# Shaping a minibinder for a bacterial dehydrogenase

The target, a bacterial short subunit dehydrogenase or possibly one domain of it: MAKTIFITGATSGFGKLWTEALLQRGYNVVATSRKANAFTALSEKYGDQLLPLQLDITDREAVFAAVNKASEHFGQLDVVINNAGYGVFGAVEEIG

The starting binder, 82 residues long: DILKEFSEKYPEFGVIIKEGDIIKYLITVLYFGNNAYIYIWNLDEEEPDPEVIKYDVSSEEKKKEFFEFVIDIVEKLLKENN

The binder's first strand pairs with the target's strand through backbone hydrogen bonds to D78, V80 and N82. Its second helix lies against target F14, W18, L22, R25 and Y27, while other binder side chains reach target F89 and E93. All structures here, and all gains, losses and ties in binding, are estimated by computation rather than measured.

Each round mutates the running best, initially the starting binder.

## Round 1

Problem: Binder loop residue D21 grazes target G96. In the second helix, D72 and E75 form salt bridges with target R25, and E75 also hydrogen-bonds to target Y27. Good or bad for binding: D21N, D72L and E75Y?

Solution: Neither, by prediction, so the starting binder stays. Both salt bridges go, but Y75 hydrogen-bonds to target R25 and rests against L22, R25 and Y27, which may compensate.

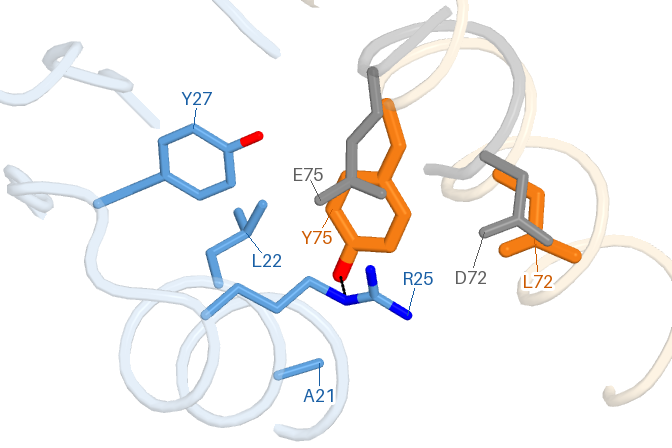
E75Y and D72L beside target L22, R25 and Y27, with old side chains gray, new ones orange and target residues blue. Here and below, any dashes link polar atoms that lie close in one sampled model; the text counts only contacts that most of the models share.

## Round 2

Problem: Binder D1 brushes target E93, and E75 bonds to target R25 and Y27. Could D1P with E75F cost the binder some grip?

Solution: Yes, the predicted grip loosens, and both are dropped. P1 has no lasting contact, and F75 touches only target Y27. Unlike glutamate or tyrosine, phenylalanine cannot hydrogen-bond to arginine, a plausible cause, though D1P may contribute.

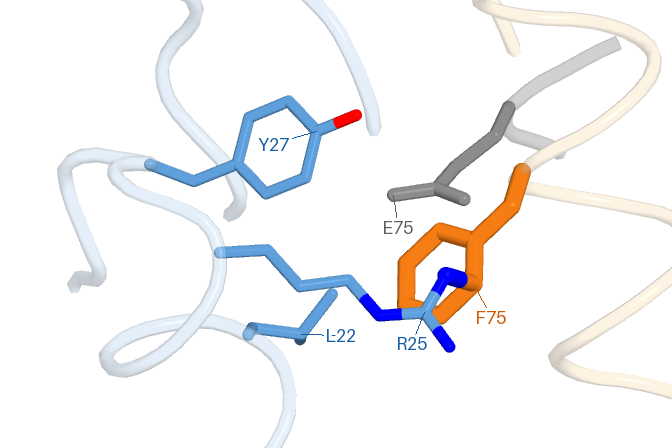
E75F near target L22, R25 and Y27.

## Round 3

Problem: In the binder's first helix, K4 skims target E93 and S7 skims target F89. Claim: the K4Q, S7L variant and the running best bind about equally. True or false?

Solution: True, as modelled, so neither is kept. Q4 meets target R60 and L7 meets target N82, but binder L3 and L26 leave target F89, perhaps an even trade.

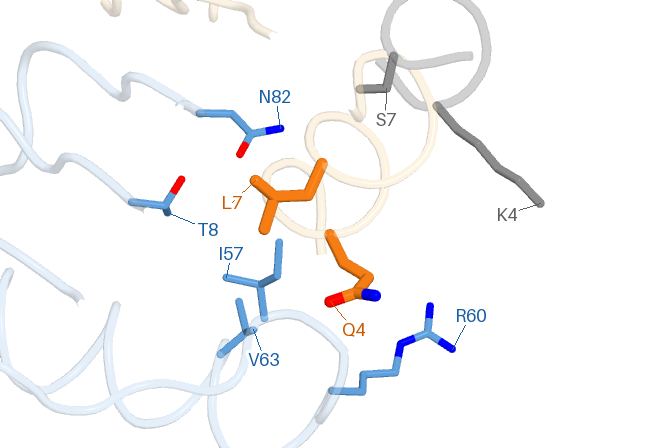
S7L and K4Q near target R60 and N82, with the old binder overlaid on the new pose.

## Round 4

Problem: Binder L3 rests on target F89 and E93, and second-helix F67 on target F14 and W18. Good or bad for binding: L3I with F67Y?

Solution: Neither, computationally, and the running best stands. Y67 preserves the ring and both its partners, while I3 keeps only glancing contact.

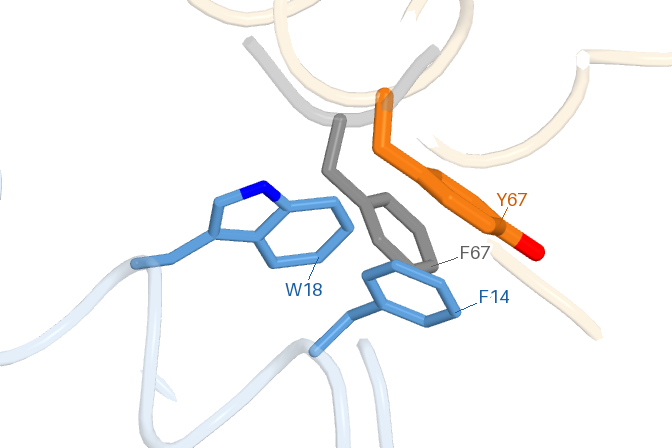
F67Y beside target F14 and W18.

## Round 5

Problem: Binder L3 again starts against target F89 and E93, and F67 against target F14 and W18. Could L3V with F67Y weaken the hold?

Solution: No, the predicted hold stays as before, and neither is adopted. Y67 touches target F14 and L17, with a backbone hydrogen bond to W18. The shorter V3 loses contact, suggesting that position 3 contributes little.

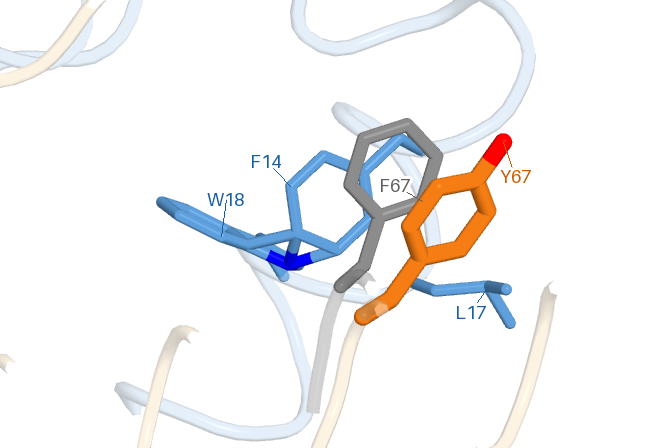
F67Y with target F14, L17 and W18.

## Round 6

Problem: Binder F13, in the first strand, contacts target W18, I81 and N83. Second-helix I71 contacts target W18, L22 and R25. Claim: the F13K, I71G variant binds about as well as the running best. True or false?

Solution: False; it is predicted to bind worse and is discarded. The pose changes, with K13 grazing target G85 and the G71 backbone hydrogen-bonding to target R25. Trading two hydrophobic side chains for a charge and a gap probably unsettles the packing around target W18.

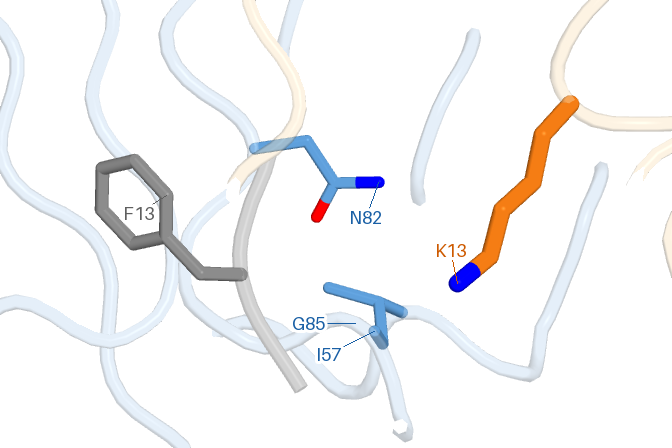
F13K near target I57, N82 and G85, with the old binder overlaid on the new pose.

## Round 7

Problem: Binder G14 and I16 pair through their backbones with target N82 and V80, and I16 also touches target F89 and V92. Good or bad for binding: G14M with I16L?

Solution: Neither, in the prediction, so both are set aside. The pairing survives. M14 reaches target F89 while L16 loses V92, changes that may cancel.

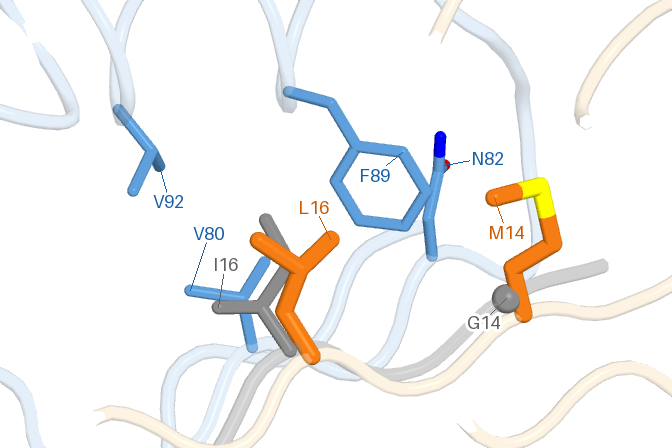
G14M and I16L with target V80, N82, F89 and V92.

## Round 8

Problem: Binder L3 touches target F89 and E93, and second-helix E68 forms a salt bridge with target R25. Could L3P with E68H loosen the grip?

Solution: No, the computed grip holds steady, and the running best remains. P3 loses contact, and H68 only brushes target A21 and R25. Binder D72 and E75 still engage that arginine, which may make a third bridge dispensable.

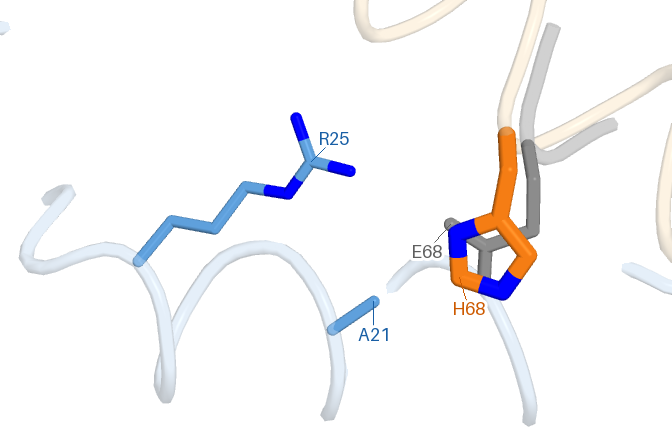
E68H near target A21 and R25.

## Round 9

Problem: Binder strand residue V15 sits on target I81, and helix residue L78 on target Y27 and V79. Claim: V15I with L78V leaves binding about the same. True or false?

Solution: True, by prediction, and neither is retained. The larger I15 adds target W18, while the smaller V78 exchanges its partners for target K3. Gain and loss may balance.

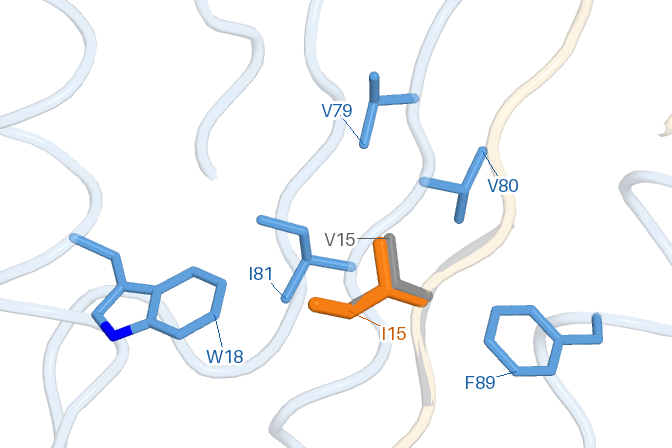
V15I among target W18, V79 and I81.

## Round 10

Problem: Binder E12 skims target N82, N83 and G85. Binder I16 touches target F89 and V92, and second-strand L26 also touches F89. Good or bad for binding: E12Q, I16L and L26F?

Solution: Neither, as computed, so nothing carries forward. Q12 stays peripheral, and L16 and F26 keep the same partners. This patch seems to accept different hydrophobic shapes.

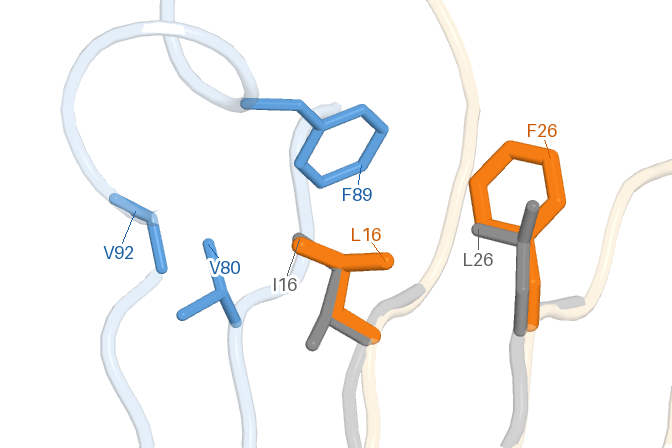
I16L and L26F with target V80, F89 and V92.

## Round 11

Problem: Binder E12 grazes target N82, N83 and G85, binder E60 grazes target F14, and binder D72 bridges to target R25. Could E12N, E60A and D72G cost some grip?

Solution: No, the modelled grip is about the same, and the running best stands. N12 remains marginal, while A60 and G72 lose contact. As in round 1, the bridge from position 72 looks expendable.

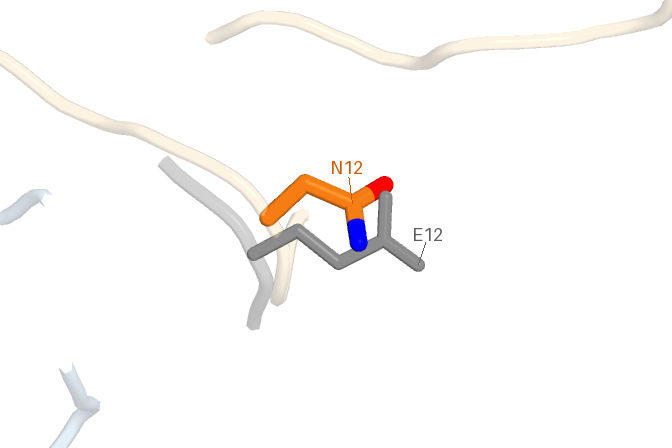
E12N, with no target residue near enough to draw.

## Round 12

Problem: Binder E12 lies loosely by target N82, N83 and G85. Binder F67 contacts target F14 and W18, and second-helix V74 contacts target V79. Claim: the E12D, F67A, V74I variant and the running best bind about equally. True or false?

Solution: False; the variant is predicted to bind better and becomes the running best. D12 and I74 keep their partners. A67 sits against target L17 and W18, with a backbone hydrogen bond to W18, and binder Y31 and F66 now reach target F14. Removing the ring may let neighbors settle closer, though no mutation can be credited alone.

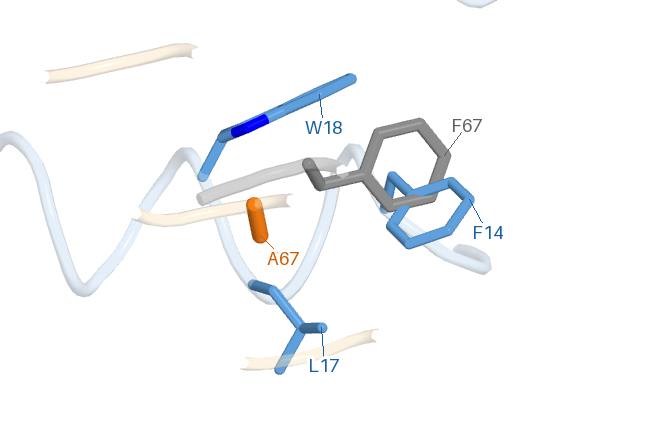
F67A beside target F14, L17 and W18.

## Round 13

Problem: Binder F66 now leans on target F14, and E68 bridges to target R25. Good or bad for binding: F66Y with E68D?

Solution: Neither, by prediction, so the round 12 design stays. Both contacts persist, probably because ring and charge are conserved.

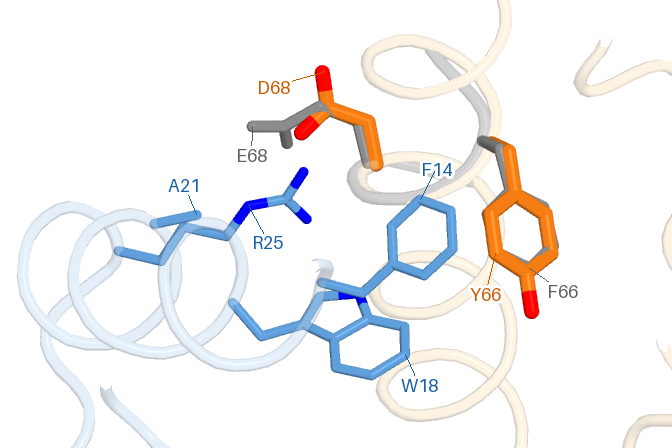
F66Y and E68D with target F14, W18 and R25.

## Round 14

Problem: Binder F13 touches target W18, I81, N82 and N83, binder I16 touches target V80 and F89, and binder I71 touches target W18, L22 and R25. Could F13H, I16L and I71S weaken the hold?

Solution: No, the predicted hold is similar, and none is kept. H13 shifts to target N83 and G85, L16 retains F89, and S71 retains only R25. New contacts, including binder V57 with target F14, may offset the lost packing.

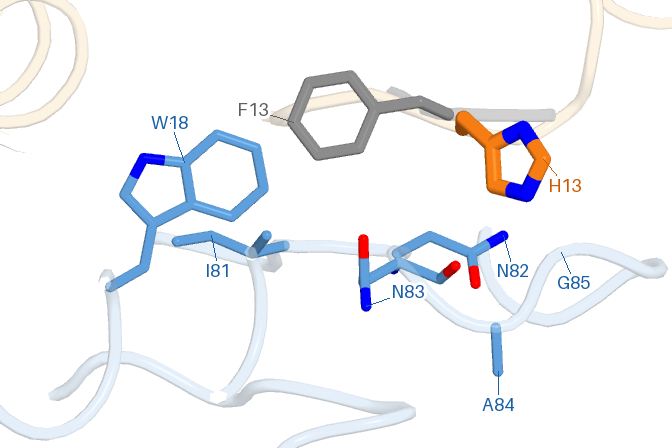
F13H near target W18, N83 and G85.

## Round 15

Problem: Binder F13 spans target W18, I81, N82 and N83, while G14 offers only a backbone hydrogen bond to target N82. Claim: F13V with G14K leaves binding about the same. True or false?

Solution: False; predicted binding is far better, and this becomes the running best. V13 touches only target W18, while K14 keeps the backbone bond and reaches target F89. Valine suits strands, and replacing glycine may stiffen this one. M14 also reached F89 in round 7 without a gain, so that contact alone is an unlikely explanation.

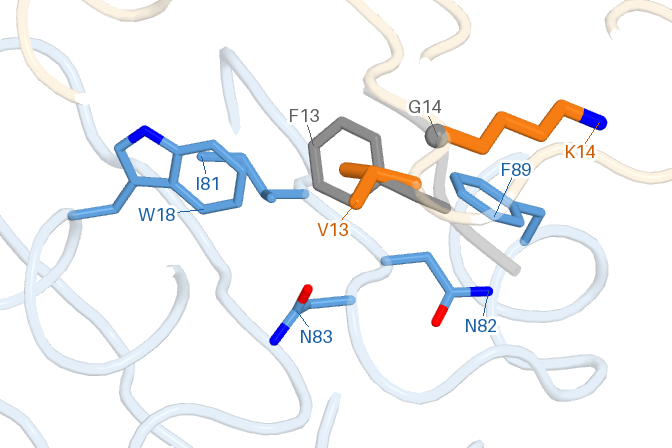
F13V and G14K with target W18, N82 and F89.

## Round 16

Problem: Binder F6 and S7, in the first helix, have no lasting target contact, while I16 pairs with target V80 and touches F89. Good or bad for binding: F6L, S7L and I16L?

Solution: Bad, in the prediction, so all are dropped. L6 and L7 stay off the target and L16 keeps the same partners, so the contacts do not explain the decline.

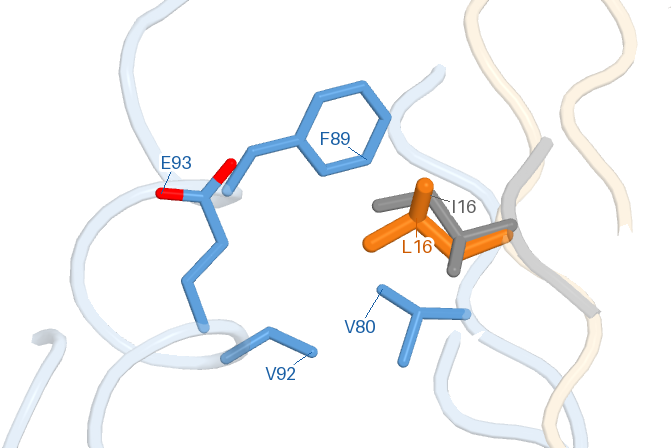
I16L with target V80, F89 and V92.

## The overall best

The round 15 design carries E12D, F13V, G14K, F67A and V74I. It is predicted to bind far better than the start, with a confidently modelled interface.

Its sequence: DILKEFSEKYPDVKVIIKEGDIIKYLITVLYFGNNAYIYIWNLDEEEPDPEVIKYDVSSEEKKKEFAEFVIDIIEKLLKENN

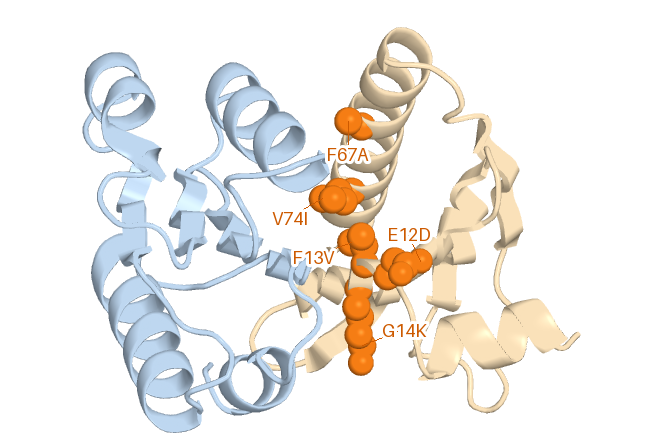
The final complex, with the target pale blue, the binder pale orange and the mutated side chains as orange spheres.

## What this target wants

The predictions favor a binder strand whose positions 14, 16 and 18 pair with the target backbone at N82, V80 and D78. Branched hydrophobic residues at binder 13, 15, 16 and 17 cover target W18, I81, F89 and V79. Valine at 13 with lysine at 14 gives the largest predicted gain, tested only as a pair.

In the binder's second helix, they favor alanine at 67 together with isoleucine at 74 and, on the strand, aspartate at 12. Aromatic residues at binder 31 and 66 meet target F14, and hydrophobic ones at 70, 71, 74 and 78 cover target W18, L22 and V79. Binder 75 appears to need a side chain that can bond to target R25, whereas the acids at 68 and 72 each look replaceable.

The combinations to avoid, by these predictions, are F13K with I71G, D1P with E75F, and F6L with S7L and I16L.